# Editing a minibinder against a SUKH-3 immunity protein

The target is a SUKH-3 immunity protein from Actinokineospora globicatena.

Target sequence: MRESYVWAPQTFEVLRAVGWTSDRAVDTARWEAEIGAGGFTIGDPTFEPTRRFLAEFGDLEVDDHGPGIPKGCIWFTIAPLAIWRRAASAVRTAERLGVNQVYPIGHVQGHAILVMSDEGEVYVDWGPGHANLGSEREAIARLIQGDPVSVFNPRPS

Starting binder: NIEEENLELFFSILFKKLDGKNIPVNILSKFYAKVIEILRRKGLLNMKDKKEAEEKYRKIAKKYFKLLMDYMNGKFKSLEELFKELEKVV

This is the structural model for those sequences.
């Protein structure tokens, strides 16, 4: 499932600086406990994309400024925040996105939530507005590089 | 709680205008955060009358949307200049 992804050189340097490695696989047990405590079902295949993502990127934080930081980079943290997103709230978000389930995986600028769907897509959730960042490494690259994304307001129906 | 409801109302109006636009994630997220900070500091999130809030928010959101699009079209040299204009609206 995880494909070979070619990082832009500046993006790669940012990732190395915050502790990413190509074989990174950190223990996810604490985050699974936090997510489970929030009422999410984590023993289901729908969680596997989230587990894989957290094993690779969990605990990483990227600032939006500093040496080597791309102009378009945004401050984000990959850390599930069970307090920020409860399973009941996630049902509404999943409905808006047209997916079965979403899981909290982090935040952007301290205000918008990063979620991962059961299909492995990462979204920025500003509440009434969303943007699909793509899967796993693609999403991380977009956050660091500041690529334009299509904003959408998912309407009922 | 009232603040959350009013933020949801405001951003529902604003994101309806943004639907289908291509915007860098960093720009939109910094704009989003700044708008929250301005509205909170100016006391605009405590309105209990939702009809009154909606009318005010439609006027503000219209101007904020235009300013953001002006930024995307190169009319400002920096986000800081955009943020100064957002401040003037309220």

Every complex described here is a computed model, and every binding outcome is a prediction from those models, not a measurement.

## Helix 1 and the N-terminus

Trial 1. Binder F15, in helix 1, rests against target W126, P128, G129 and V151. How does F15K compare in affinity with the starting design, the first baseline?

Prediction: It falls far short, and the baseline stays. The model finds no reliable placement for the binder. Lysine probably brings an unpaired charge into a largely nonpolar patch that suits an aromatic ring.

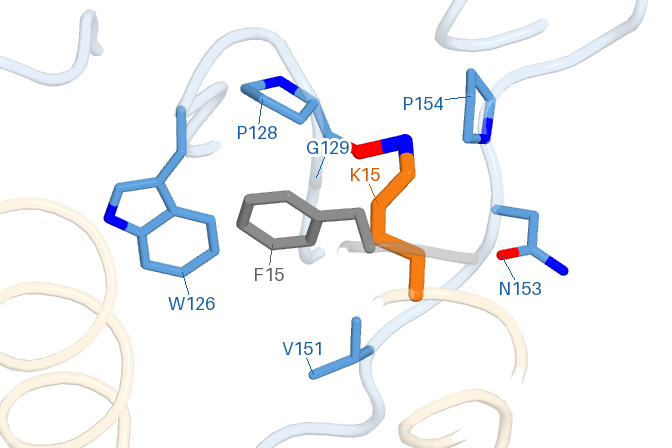
F15K near target W126, P128, G129 and V151, with the old side chain gray, the new one orange and target residues blue. These views use one predicted model apiece and draw its polar contacts as dashes; the text goes by what most predictions agree on, which may be fewer bonds.

Trial 2. Binder N1, at the chain's tip, has no lasting contact with the target. Is binding gained or reduced with N1S?

Prediction: Gained, and N1S enters the baseline. Serine makes no lasting contact either. Binder V25 newly meets target G146, but the contacts do not explain how the edit helps.

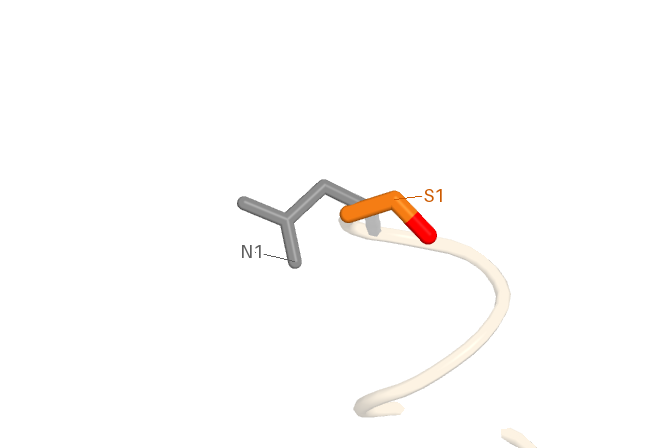
N1S, with no target residue close enough to draw.

Trial 3. Binder E8, in helix 1, forms salt bridges with target R92 and R96. Does E8Y loosen the binder's hold?

Prediction: Yes, and the edit is set aside. Tyrosine lies against target G127 and P128, but both salt bridges go, as does a backbone hydrogen bond between binder V25 and target D147. The new packing apparently cannot offset these losses in this baseline.

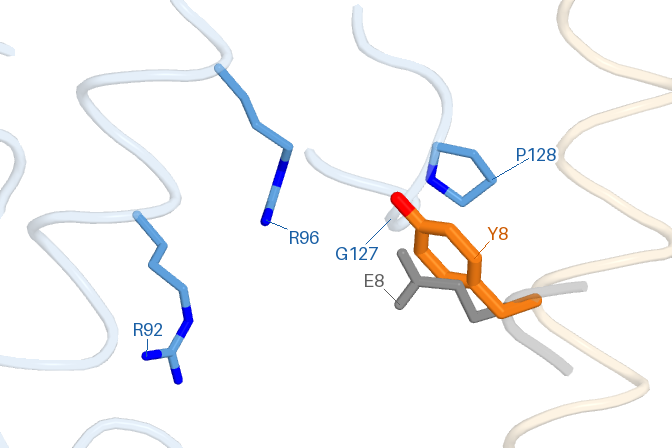
E8Y beside target R92, R96, G127 and P128.

Trial 4. Binder K16, in helix 1, grazes target N153 and R155. Would K16R make the complex more or less stable?

Prediction: About equally stable, so K16 stays. Arginine contacts target R155, but bringing two positive charges together may cancel any benefit.

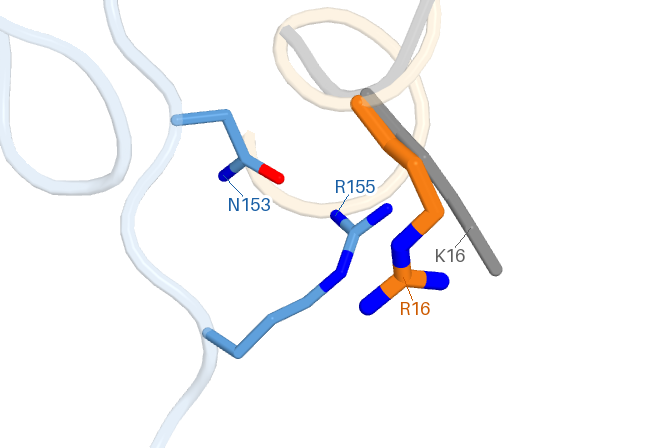
K16R beside target N153 and R155.

## The contact helices and the strand between them

Trial 5. In binder helix 2, L28 touches target W126 and I36 touches target H111. How does L28R+I36V compare with the baseline in affinity?

Prediction: It falls far short, and neither edit is kept. No dependable bound arrangement emerges. Burying arginine's charge could be costly, and the shorter valine might lose its reach to target H111, but the two effects cannot be separated.

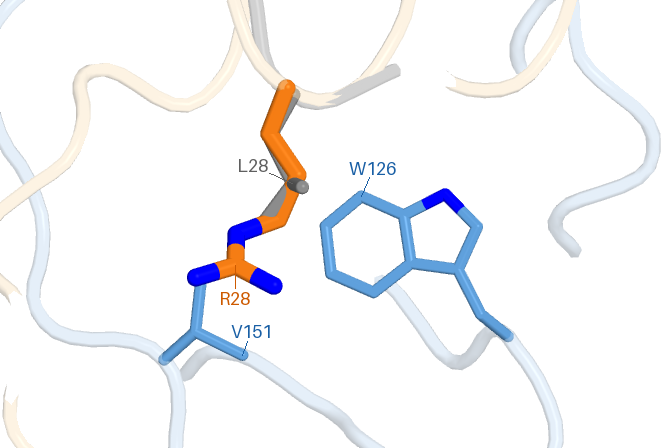
L28R beside target W126 and V151.

Trial 6. Binder F11, in helix 1, leans on target P128. Is binding gained or reduced with F11L?

Prediction: Reduced, so F11 stays. Leucine still reaches the proline, while binder E8 loses its salt bridge to target R92. A flat ring may suit this spot better than a branched chain, since aromatic faces pair well with proline.

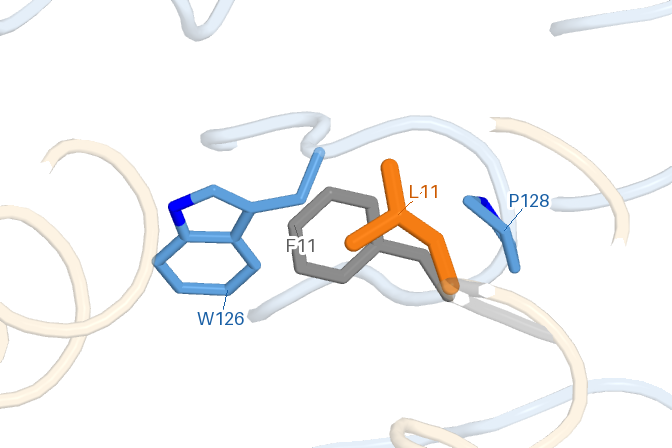
F11L beside target W126 and P128.

Trial 7. Binder N22, in the short strand, only brushes target V149 and S150. Does N22I weaken the hold on the target?

Prediction: No, the hold becomes firmer, and N22I joins N1S in the baseline. Isoleucine settles against target P148. Besides adding nonpolar contact, its β-branched shape favors an extended backbone, which may steady the strand's pairing with the target.

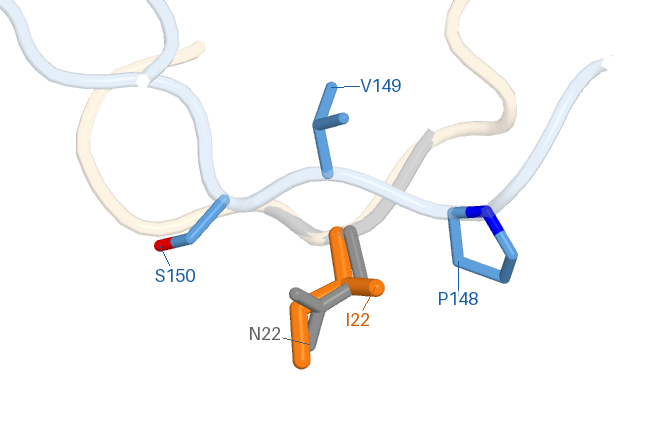
N22I beside target P148, V149 and S150.

Trial 8. Binder F15 now contacts target W126, P128, G129, V151 and N153. Would the complex be more or less stable with F15L?

Prediction: Much less stable, and the edit is dropped. As with lysine, the binder cannot be placed with confidence. Nonpolar character alone seems insufficient, which suggests that the ring's size and flatness matter.

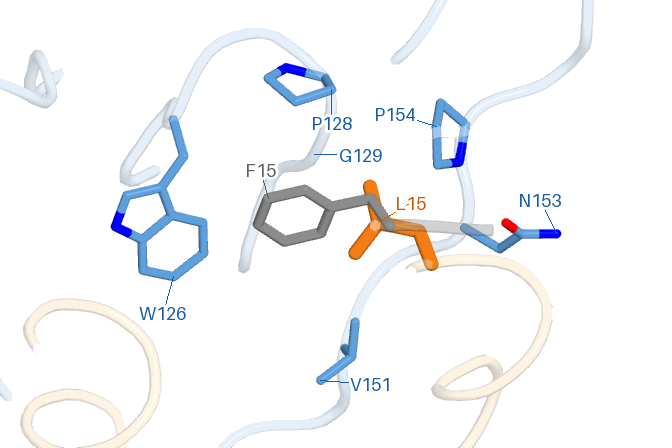
F15L among target W126, P128, G129, V151 and N153.

## Around target W126 and H111

Trial 9. Binder S29, in helix 2, makes only glancing contact with target I74, V108, Q109, V124 and W126. How does the affinity of S29G compare with the baseline's?

Prediction: It falls short, so S29 stays. Glycine skims target I74, Q109 and W126, and the losses elsewhere include binder E8's salt bridge to target R96. Glycine may loosen the helix, and it lacks the hydroxyl that hydrogen-bonds to target W126 in the starting model.

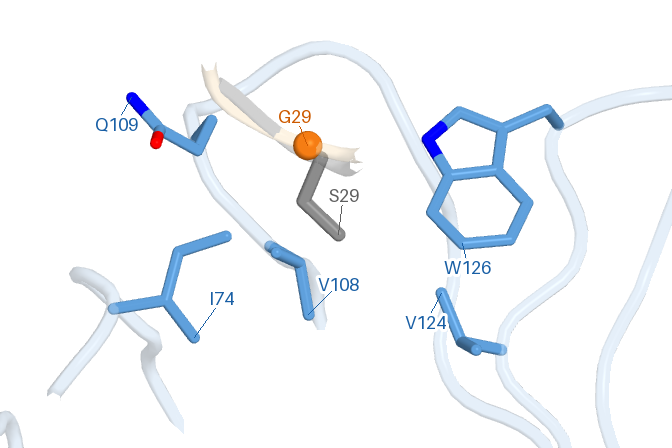
S29G among target I74, V108, Q109, V124 and W126.

Trial 10. One turn along helix 2, binder A33 sits against target H111. Is binding gained or reduced with A33Q?

Prediction: Greatly reduced, and A33 stays. Glutamine still touches the histidine, but binder N26 loses its hydrogen bond to the backbone of target G72, and binder K30 no longer lies against target D64 and Q109. The longer side chain probably nudges the helix out of position.

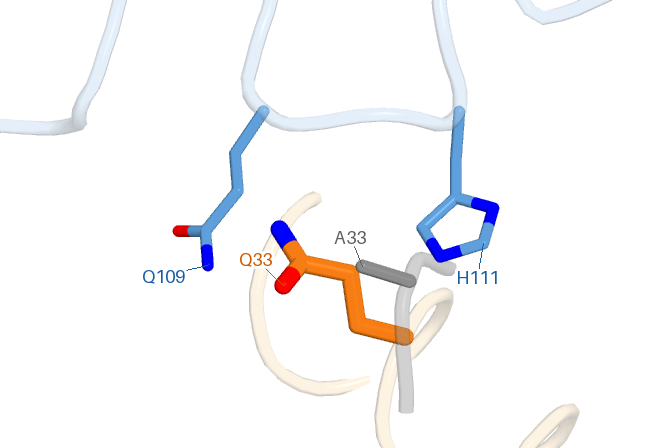
A33Q beside target Q109 and H111.

Trial 11. Binder E8 forms a salt bridge with target R96 and touches target P128. Binder Y32, in helix 2, contacts target H111, A112 and W126 and hydrogen-bonds to that tryptophan's backbone. Does E8Y+Y32H loosen the hold?

Prediction: No, the hold becomes firmer, and both edits enter the baseline. Binder Y8 lies along target R96, G127 and P128, while binder F11, S12 and F15 lose their packing against that proline. Binder H32 keeps the old tyrosine's contacts, hydrogen bond included, and its smaller ring may fit more easily. E8Y alone lowers predicted binding in trial 3, but that baseline lacks N22I and Y32H is never tried alone, so the gain belongs to the pair.

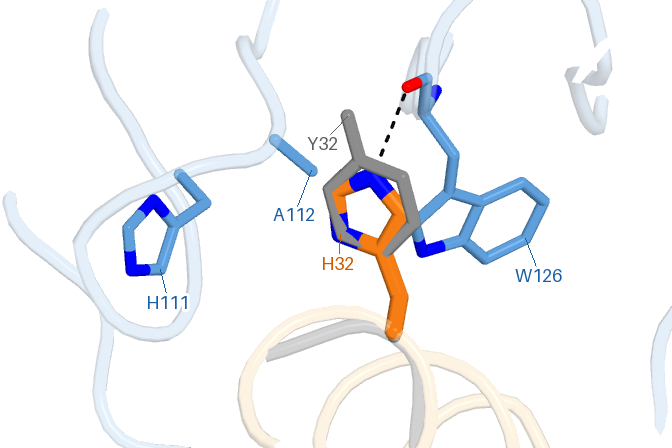
Y32H beside target H111, A112 and W126.

## The central patch and the binder's periphery

Trial 12. Binder F15 still rests on target W126, G129, V151 and N153. Would F15I make the complex more or less stable?

Prediction: Less stable, so F15 stays. Isoleucine only skims those residues and target P128. Like leucine, it probably cannot fill the space that the ring occupies.

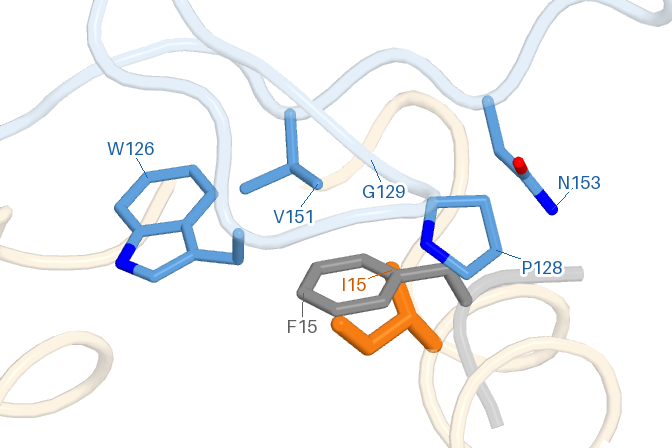
F15I among target W126, P128, G129, V151 and N153.

Trial 13. Binder F11 now only grazes target G127 and P128. How does F11H compare with the baseline in affinity?

Prediction: It matches closely, and F11 is retained. Histidine lightly brushes target W126, G127 and P128. Unlike leucine it preserves a flat ring, though the position may also matter less in this baseline.

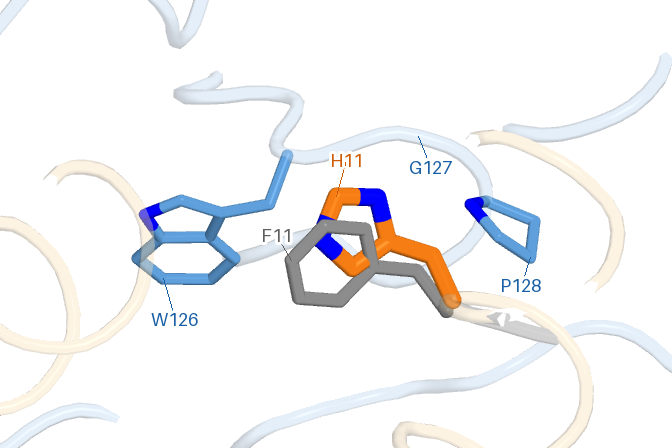
F11H beside target W126, G127 and P128.

Trial 14. Binder L28, in helix 2, nestles against target W126 and V151. Is binding gained or reduced with L28Y?

Prediction: Reduced, so L28 stays. Tyrosine keeps contact with target W126 but loses V151. Binder F11 and F15 regain target P128, yet along helix 2, V25 loses contact with target W126, S29 its hydrogen bond to that residue, and K30 its packing against target D64. The bulkier ring likely shifts the helix.

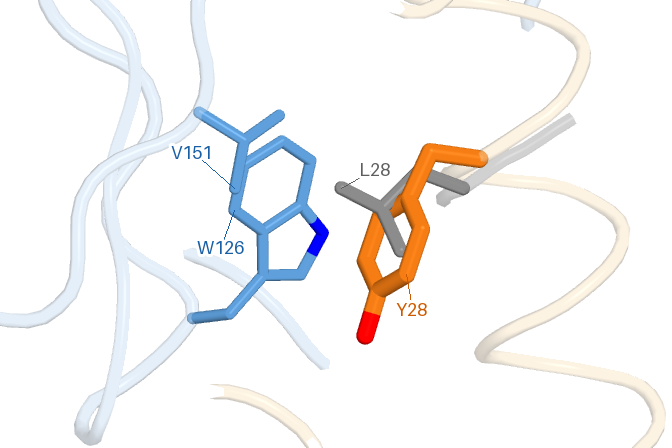
L28Y beside target W126 and V151.

Trial 15. Binder K84, in helix 4, makes no consistent contact with the target. Does K84E weaken the hold?

Prediction: No, the hold is essentially unaffected, and the baseline stays. Glutamate also lacks a target partner, which probably explains why reversing the charge matters so little.

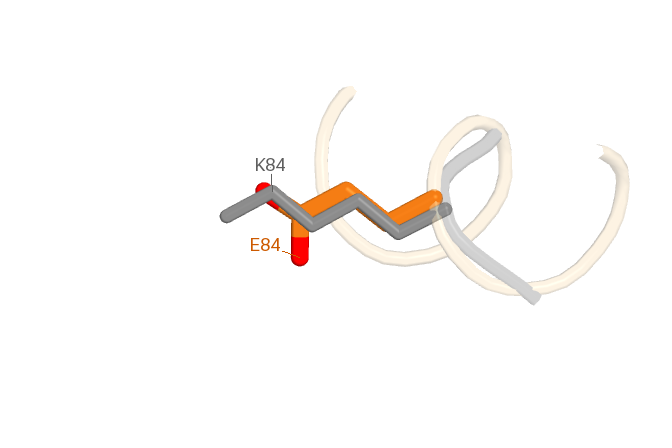
K84E, with no target residue near enough to show.

Trial 16. Binder S29 now hydrogen-bonds to target W126. Would the complex be more or less stable with S29L?

Prediction: Much less stable, and the edit is dropped. Leucine presses against target I74, V108 and W126 but cannot make the hydrogen bond. Binder V25 loses contact with target W126, binder N26 its bond to target G72, and binder K30 its packing against target D64. As with A33Q, added bulk seems to unseat helix 2.

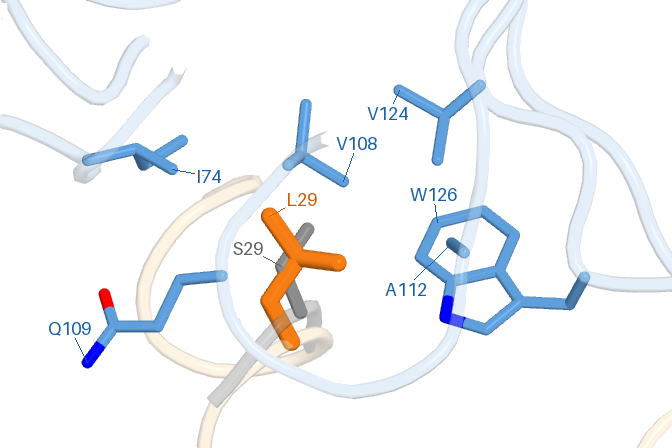
S29L among target I74, V108, Q109, A112, V124 and W126.

## The whole interface

The best design carries N1S+E8Y+N22I+Y32H. Its predicted binding is far better than the starting design's, and its interface is modelled with confidence.

Final binder: SIEEENLYLFFSILFKKLDGKIIPVNILSKFHAKVIEILRRKGLLNMKDKKEAEEKYRKIAKKYFKLLMDYMNGKFKSLEELFKELEKVV

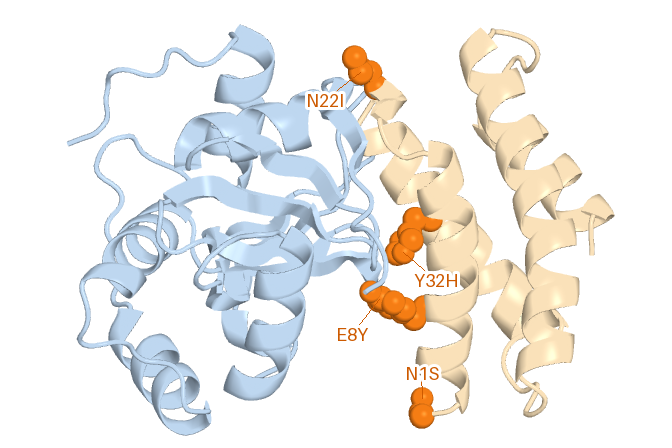
The final complex, with the target pale blue, the binder pale orange and the side chains changed by N1S+E8Y+N22I+Y32H as orange spheres.

The predictions favor a binder that surrounds target W126 with closely fitted side chains: phenylalanine at binder position 15, leucine at 28, a small hydrogen-bonding serine at 29, and at 32 a ring that bonds to the tryptophan's backbone. Histidine at 32 is favored together with tyrosine at 8. Alongside, binder G20, K21 and I23 pair backbone to backbone with target V151 and V149, and a nonpolar, β-branched residue at 22 adds contact with target P148. Serine at binder position 1 is favored for no evident reason, while the edits tried at 16 and 84 make little difference.

The predictions argue against replacing the binder's ring at 15 with a charged or aliphatic side chain, and against leucine at 11 or glycine at 29. They also disfavor extra bulk at 28, 29 and 33, where helix 2 appears to need a close approach to the target.